# Residue replacements in a minibinder against a SnoaL-like protein

The target is a SnoaL-like domain-containing protein from unclassified Rhodospirillaceae.

Target sequence: MAMTDRKTARTNADSTIRMIKGYLQAMEDRDLAGAASFLADDFQMHFPGDQTFHTLDELVSWGRPRYQWVKKAYEQFDFCPAGDENVVYCFGTLHGQWPDGSIFGDIRFIDRFVVRDGLLTNQKVWNDLAEVANR

Starting minibinder sequence: SDEKEEQNKIILPAGLNKLAQLPKKYEEKKARVAELKASGGESSGEEIKQLEKEMKKLPKKIVQAKIDLPIIIKNMAKTRRENRRERRRER

This is the structural model for those sequences.
Amino acid sequence: MAMTDRKTARTNADSTIRMIKGYLQAMEDRDLAGAASFLADDFQMHFPGDQTFHTLDELVSWGRPRYQWVKKAYEQFDFCPAGDENVVYCFGTLHGQWPDGSIFGDIRFIDRFVVRDGLLTNQKVWNDLAEVANR
Amino acid sequence: SDEKEEQNKIILPAGLNKLAQLPKKYEEKKARVAELKASGGESSGEEIKQLEKEMKKLPKKIVQAKIDLPIIIKNMAKTRRENRRERRRER
């Protein structure tokens, strides 16, 4: 029982993290059809500045005037099962280019994802971008 | 690239899972509404209203998932062709 439970938990964590990496890669590629495949019908995104989005189009439209481009480098994934949901925290840094052409980097971020029935139901985002933008 | 081909092996099952899940979510919400209407309603009205709103949106989401699936399949075929071309050039 205990060993079977540990193997099931490790397999659940691995598959959940792989799914989230798949979503993040699809978003980086601007493969919105592929990215949408991971999203539950009630998916919500919460971004800095009290921004709440229900669709990928809203997110892309919100980001367009904020950066010329932005990318994530992932350093750590923590898996936190919670009943019928799996919570994953993704840690890393952002880098990109401001609208004026100047480059930013080493901006810390945390994404919190919730997965239920193999689909993403929630994403919450924290980052240090406001600290760099106000310099 | 080999990384993109591996990515597609994640995307396609996710798309198929979503297509299987969305009709089930509709039926679950329908059953929950019926349960709430039958068993007692003083605090259930808000939940019923929310569930019915969600149910109204689901048919469009199912159609969108069906539209997305051929796109995913086409992208997989494109990646396989590109990887074969790369391997031939590396020989």

All structures and binding changes here come from computation on predicted interfaces, and none is measured.

## 1. Gln7Met/Asp68Arg

Binder Gln7, in helix 1, lies against target Gly22 and Gln25 and hydrogen-bonds to the Gly22 backbone. Binder Asp68, in helix 2, touches target Ala33. Introducing Gln7Met/Asp68Arg is predicted to lower binding, so the starting design remains the baseline.

The variant has no reliable placement on the target. Methionine lacks glutamine's amide, making a lost hydrogen bond one possible cause, but its effect cannot be separated from the charge reversal at position 68.

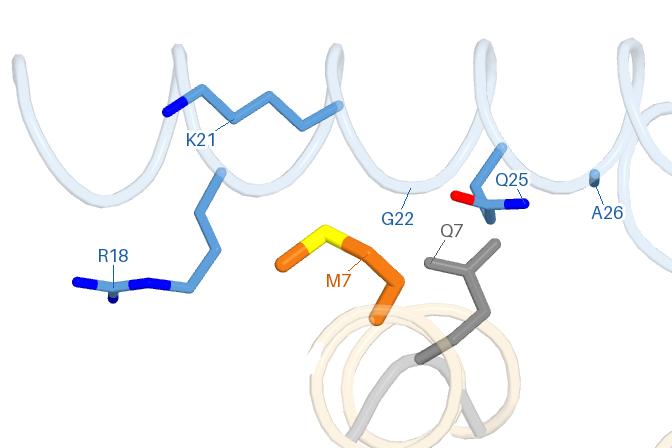
Gln7Met near target Arg18, Gly22 and Gln25, with the old side chain in gray, the new one in orange and target residues in blue. In every panel, a dashed line is a polar contact in that particular model; the text goes by what most predictions agree on, which may be fewer bonds.

## 2. Lys4Val/Gln21Asn

In binder helix 1, Lys4 forms a salt bridge with target Asp29, and Gln21 rests on target Asp117 and Leu119. In simulations of the complex, the Lys4Val/Gln21Asn variant binds far less favorably than the baseline and is set aside.

Its contacts are uncertain. Valine cannot form a salt bridge, and asparagine has a shorter reach than glutamine, so either replacement could loosen the helix from the target.

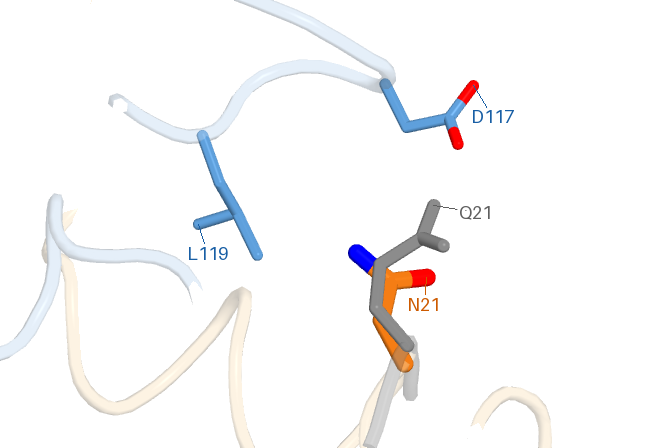
Gln21Asn, overlaid on the baseline pose, with target Asp117 and Leu119.

## 3. Lys18Ile/Lys61Tyr

Binder Lys18, in helix 1, hydrogen-bonds to the backbone of target Ala36 and Leu39 while touching Ser37 and Leu119. Binder Lys61, in helix 2, lies against target Asp41 and bonds to its backbone. After Lys18Ile/Lys61Tyr, the binder shows a large loss in predicted affinity, and the baseline stands.

No dependable bound structure emerges. Lysine's flexible chain can deliver an amino group to exposed backbone carbonyls, whereas isoleucine has no side-chain donor and tyrosine holds its hydroxyl on a rigid ring. Both sites may therefore lose hydrogen bonds.

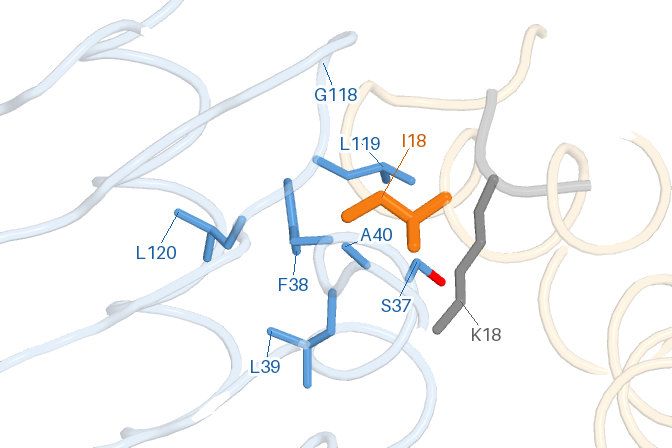
Lys18Ile, overlaid on the baseline pose, near target Ser37, Phe38, Leu39 and Leu119.

## 4. Ile10Glu/Lys18Trp

Binder Ile10 sits in helix 1 against target Arg18 and Phe38, and binder Lys18 holds the target backbone at Ala36 and Leu39. Introducing Ile10Glu/Lys18Trp is expected to lower binding sharply. Neither replacement is kept.

The model cannot settle on a pose. Glutamate could in principle pair with target Arg18, but it also puts a charge beside the Phe38 ring. Tryptophan is bulky and unlikely to reproduce lysine's hydrogen bonds. Either could account for the loss.

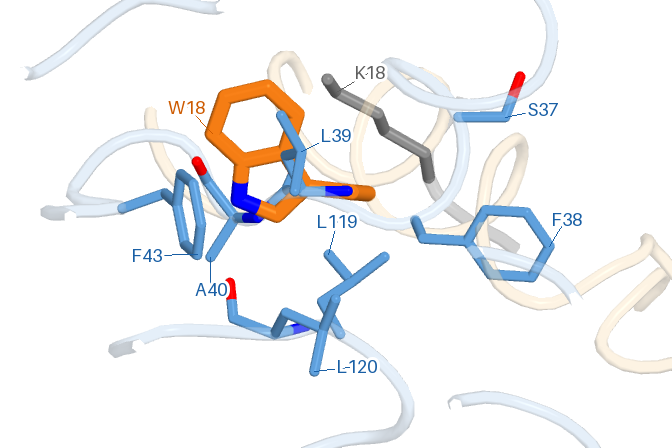
Lys18Trp, overlaid on the baseline pose, near target Ser37, Leu39, Phe43 and Leu119.

## 5. Lys25Arg

Binder Lys25, farther along helix 1, makes a salt bridge with target Asp117. In simulations of the complex, the Lys25Arg variant binds far more favorably than the baseline and becomes the new baseline.

Arg25 pairs with target Asp41 and Asp42 instead, despite coming close to the like charge of target Arg116. Elsewhere, binder Ile10 gains contact with target Gly22, binder Leu22 meets target Asp41, and binder Lys29 forms a salt bridge with that same aspartate. Since the charge at position 25 is unchanged, the benefit probably comes from geometry: arginine's broad guanidinium group can span neighboring carboxylates and may seat the whole helix better.

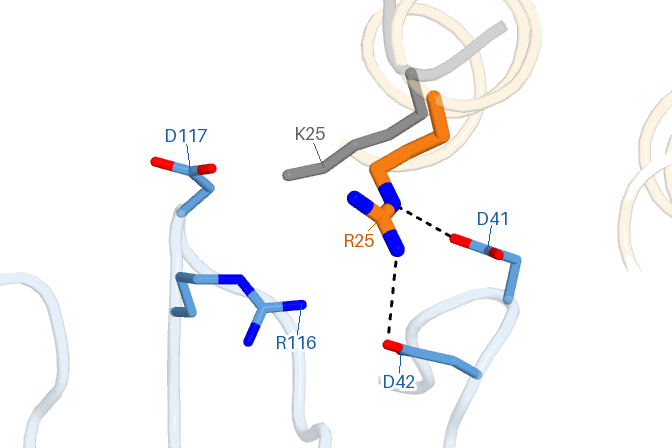
Lys25Arg with target Asp41, Asp42, Arg116 and Asp117.

## 6. Glu6Trp/Lys9Leu

Binder Glu6 and Lys9, early in helix 1, have no lasting contact with the target. After Glu6Trp/Lys9Leu, the binder shows a loss in computed affinity, so the baseline keeps Lys25Arg alone.

Trp6 leans on target Arg18, Leu9 finds no steady partner, and binder Ile10 loses its contact with target Gly22. The new ring may shift the helix, or removing two charged surface residues may disturb it. An added contact does not necessarily improve the interface as a whole.

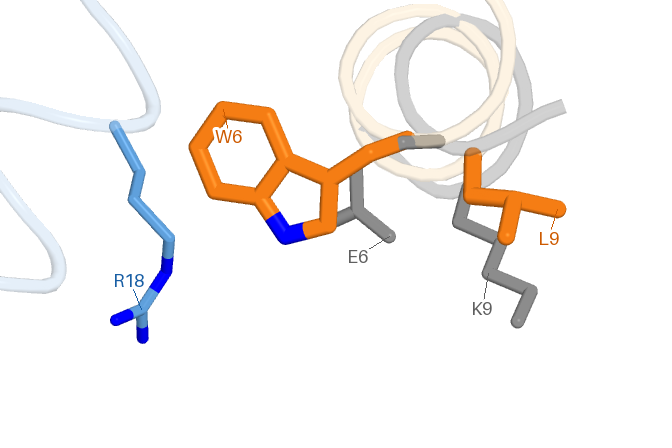
Glu6Trp/Lys9Leu with target Arg18.

## 7. Glu6Asp/Leu58Glu

Binder Glu6 has no regular target partner, while Leu58, in binder helix 2, rests against target Asp41. Introducing Glu6Asp/Leu58Glu is predicted to lower binding greatly, and the pair is dropped.

The bound arrangement is too uncertain to read. Glu58 gives up leucine's nonpolar surface and would place a charge beside the target's acidic loop, which makes it a plausible cause. Aspartate also favors helices less than glutamate does, so position 6 may contribute.

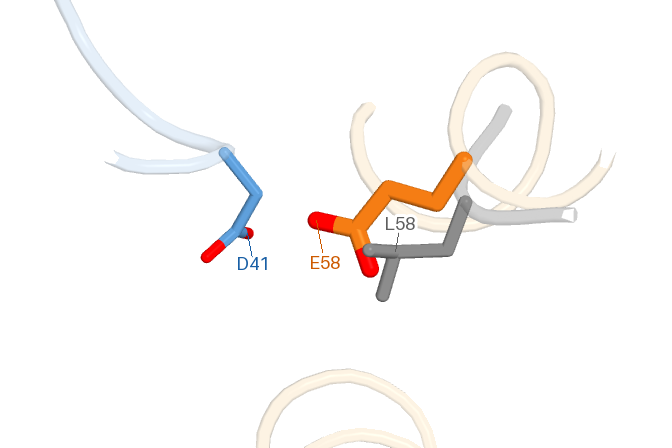
Leu58Glu, overlaid on the baseline pose, with target Asp41.

## 8. Leu58Arg

Binder Leu58, which touches target Asp41, is now replaced alone by a positively charged residue. In simulations of the complex, the Leu58Arg variant binds far less favorably than the baseline. Leucine stays.

Arginine might seem a natural partner for aspartate, but no trustworthy pose supports such a pairing. With variants of both charges faring poorly, this site probably depends on leucine's size and nonpolar character, perhaps also for packing between the binder's own helices.

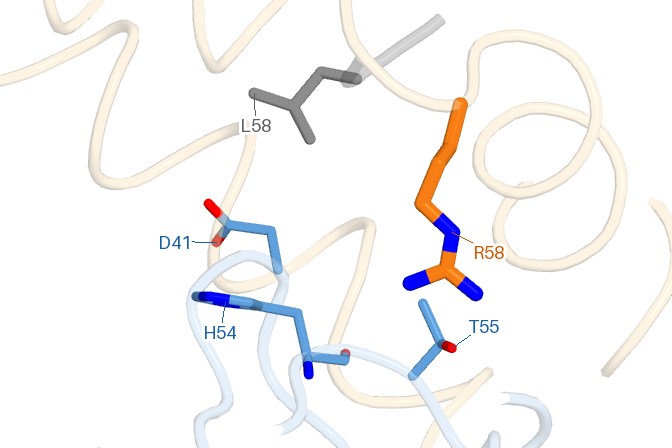
Leu58Arg, overlaid on the baseline pose, with target Asp41, His54 and Thr55.

## 9. Gln21Tyr/Asp68Ser

In the current baseline, binder Gln21 touches target Leu119 and binder Asp68 touches target Ala33. After Gln21Tyr/Asp68Ser, modelled affinity falls steeply, leaving the baseline unchanged.

New contacts cannot be assigned with confidence. A rigid tyrosine ring may fit poorly beside target Leu119, or serine may weaken binder helix 2 and its contact with the target. This variant does not distinguish the two.

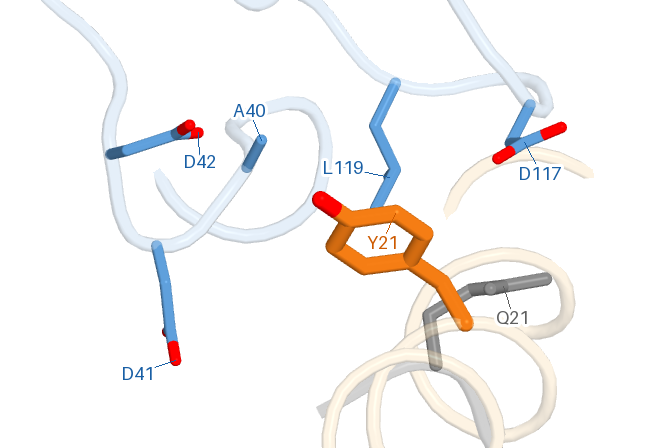
Gln21Tyr near target Asp41, Asp42, Asp117 and Leu119.

## 10. Ala14Ser

Binder Ala14, in helix 1, sets its methyl group against target Ser37 and Phe38. Introducing Ala14Ser is predicted to lower binding by a wide margin, so alanine is retained.

Although only a hydroxyl is added, the binder no longer docks convincingly. A likely explanation is that this close approach suits a small nonpolar group, since burying a hydroxyl strips away its water without guaranteeing a new hydrogen bond. Serine is also a weaker helix former.

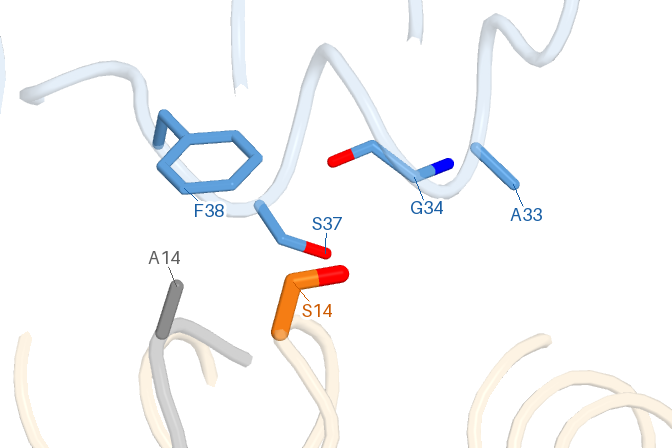
Ala14Ser, overlaid on the baseline pose, with target Ala33, Gly34, Ser37 and Phe38.

## 11. Lys61Val

Binder Lys61 lies along target Asp41 and hydrogen-bonds to its backbone. In simulations of the complex, the Lys61Val variant binds much less favorably than the baseline and is not carried forward.

Its placement is unresolved. Short, branched valine can neither match lysine's reach nor donate that bond. The result suggests that a long, flexible donor matters here, consistent with the earlier variant containing Lys61Tyr.

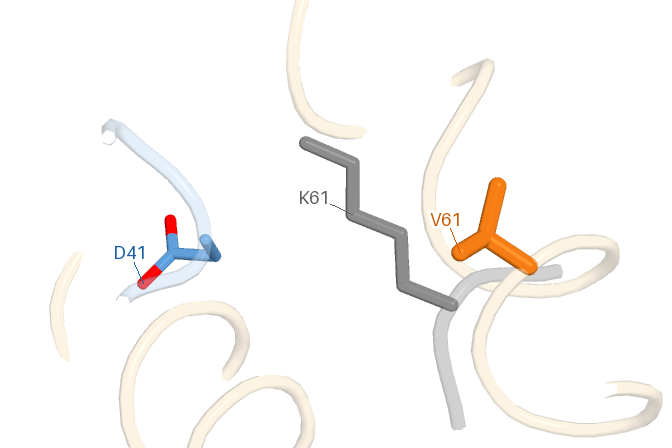
Lys61Val, overlaid on the baseline pose, with target Asp41.

## 12. Glu6Gln

Binder Glu6, which makes no persistent target contact, is exchanged for its neutral amide counterpart. After Glu6Gln, the binder shows roughly the same predicted affinity as the baseline, which keeps Glu6.

Gln6 likewise stays free of the target. The negative charge at this position therefore appears to matter little.

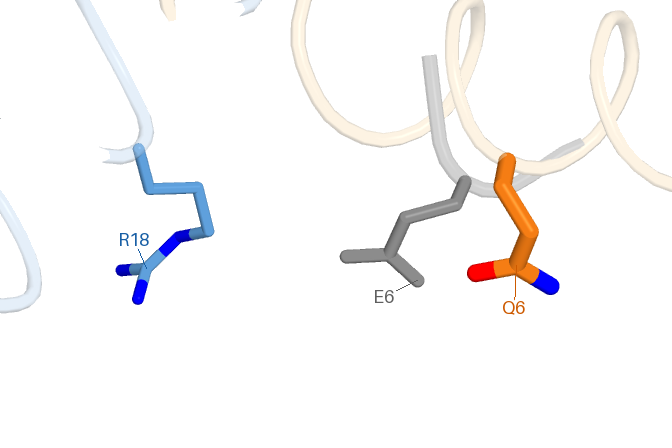
Glu6Gln with target Arg18.

## 13. Gln21Met/Glu54Gln

Binder Gln21 touches target Leu119, and binder Glu54, in helix 2, sits near the like charge of target Asp41. Introducing Gln21Met/Glu54Gln is predicted to raise binding. Both replacements join Lys25Arg in the baseline.

Met21 lies against target Asp117 and Leu119, and Gln54 meets target Asp42. Binder Asn17 gains a hydrogen bond to the backbone of target Gly118, and binder Lys29 adds a salt bridge to target Asp42. Methionine plausibly offers the target leucine a flexible nonpolar partner, while glutamine may relieve repulsion at the acidic loop. Neither replacement can be credited alone.

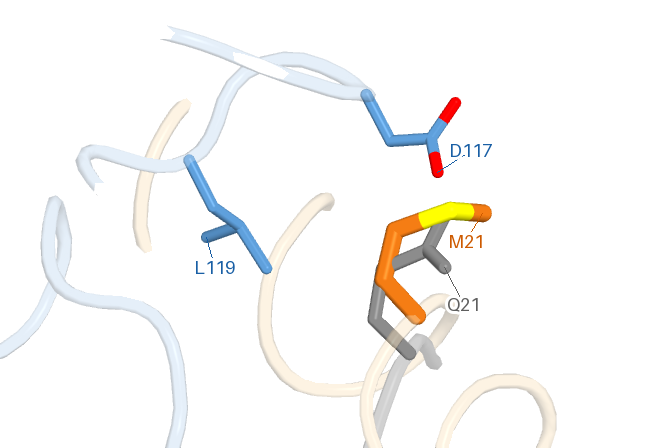
Gln21Met with target Asp117 and Leu119.

## 14. Ala77Pro

Binder Ala77 lies in helix 2 and has no stable contact with the target. In simulations of the complex, the Ala77Pro variant binds far less favorably than the baseline and is discarded.

No clear pose emerges, and direct contacts do not explain the loss. Proline lacks the backbone amide hydrogen that a helix needs, so it may kink helix 2 and disturb the fold that supports the interface.

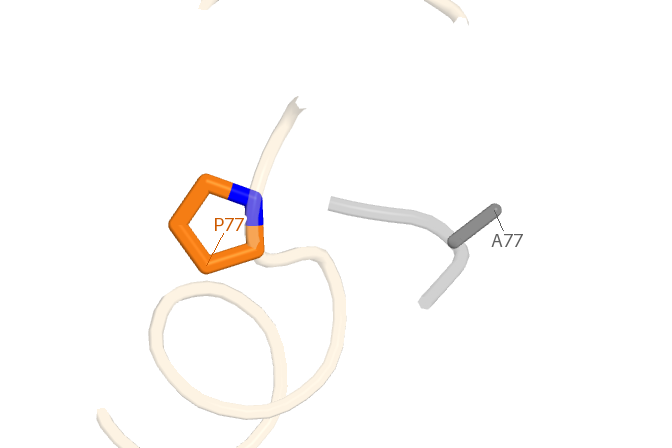
Ala77Pro, overlaid on the baseline pose, with no target residue close enough to be drawn.

## 15. Arg25Tyr

Binder Arg25 forms salt bridges with target Asp41 and Asp42 while sitting near positively charged target Arg116. After Arg25Tyr, the binder shows a large loss in expected affinity, and arginine remains.

The variant's binding mode is uncertain. Tyrosine would remove any repulsion from target Arg116, but it cannot form salt bridges. Taken with the lysine comparison, this suggests that the site rewards both positive charge and arginine's shape.

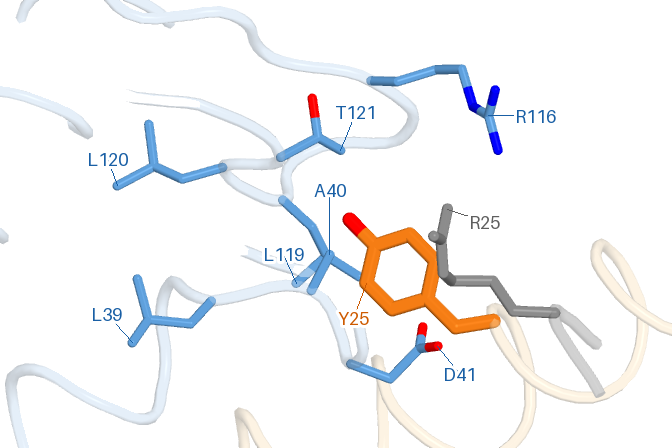
Arg25Tyr, overlaid on the baseline pose, near target Asp41, Arg116 and Leu119.

## 16. Ile72Arg

Binder Ile72, in helix 2, only grazes target Ala33 and Ser37. Introducing Ile72Arg is predicted to lower binding severely, so the baseline holds.

There is no reliable structure to inspect, and such light contacts hardly explain so large a loss. Isoleucine may help hold the binder's helices together, or a long charged side chain may not fit beside the target helix.

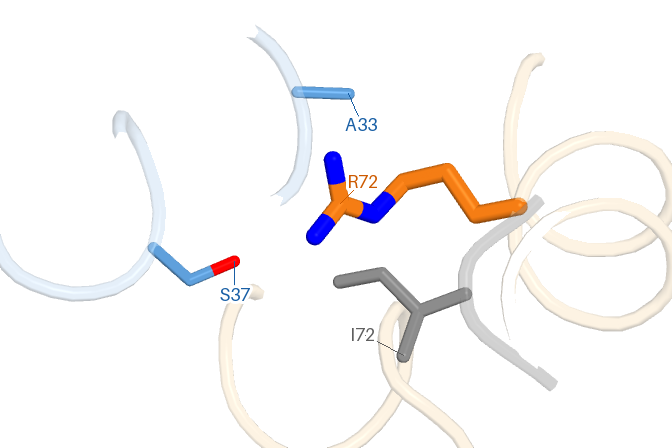
Ile72Arg, overlaid on the baseline pose, with target Ala33 and Ser37.

## The resulting design

The best design carries Gln21Met/Lys25Arg/Glu54Gln. It is predicted to bind far better than the starting design, and its interface is modelled with confidence.

Final sequence: SDEKEEQNKIILPAGLNKLAMLPKRYEEKKARVAELKASGGESSGEEIKQLEKQMKKLPKKIVQAKIDLPIIIKNMAKTRRENRRERRRER

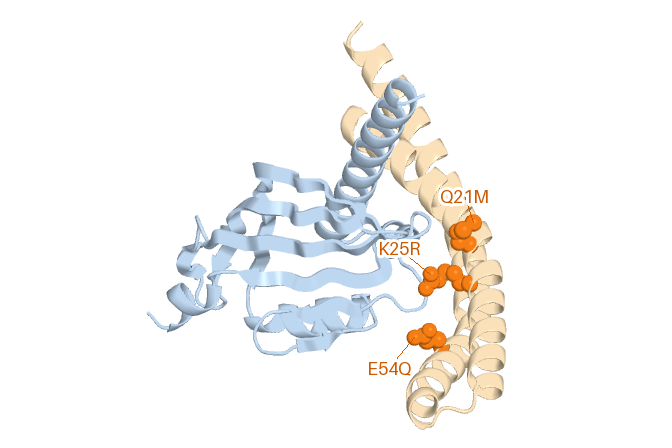
The whole final complex, with the target in pale blue, the binder in pale orange and the side chains that differ from the start as orange spheres.

## What this target wants from a binder

The predictions favor positive charge facing the target's Asp41–Asp42 loop. Arginine at binder position 25 gives the clearest gain, and binder Lys29 pairs with the same aspartates. Placement matters, because nearby binder position 58 favors leucine over arginine. Neutral Gln54 beside this loop and flexible, nonpolar Met21 against target Leu119 are favored as a pair.

Around target Phe38, the modelled interface uses nonpolar binder residues Ile10, Ile11 and Ala14, with the most direct evidence for keeping alanine at 14. Binder Gln7, Asn17, Lys18 and Lys61 supply hydrogen bonds to the target backbone, although only Lys61 is tested alone. Binder Lys4 adds a salt bridge, which in the final design is to target Asp31.

The predictions argue against serine at binder position 14, tyrosine at 25, a charged residue at 58 and valine at 61. They also disfavor arginine at 72 and proline at 77, which suggests that helix 2 needs preserving even where it has little or no contact with the target.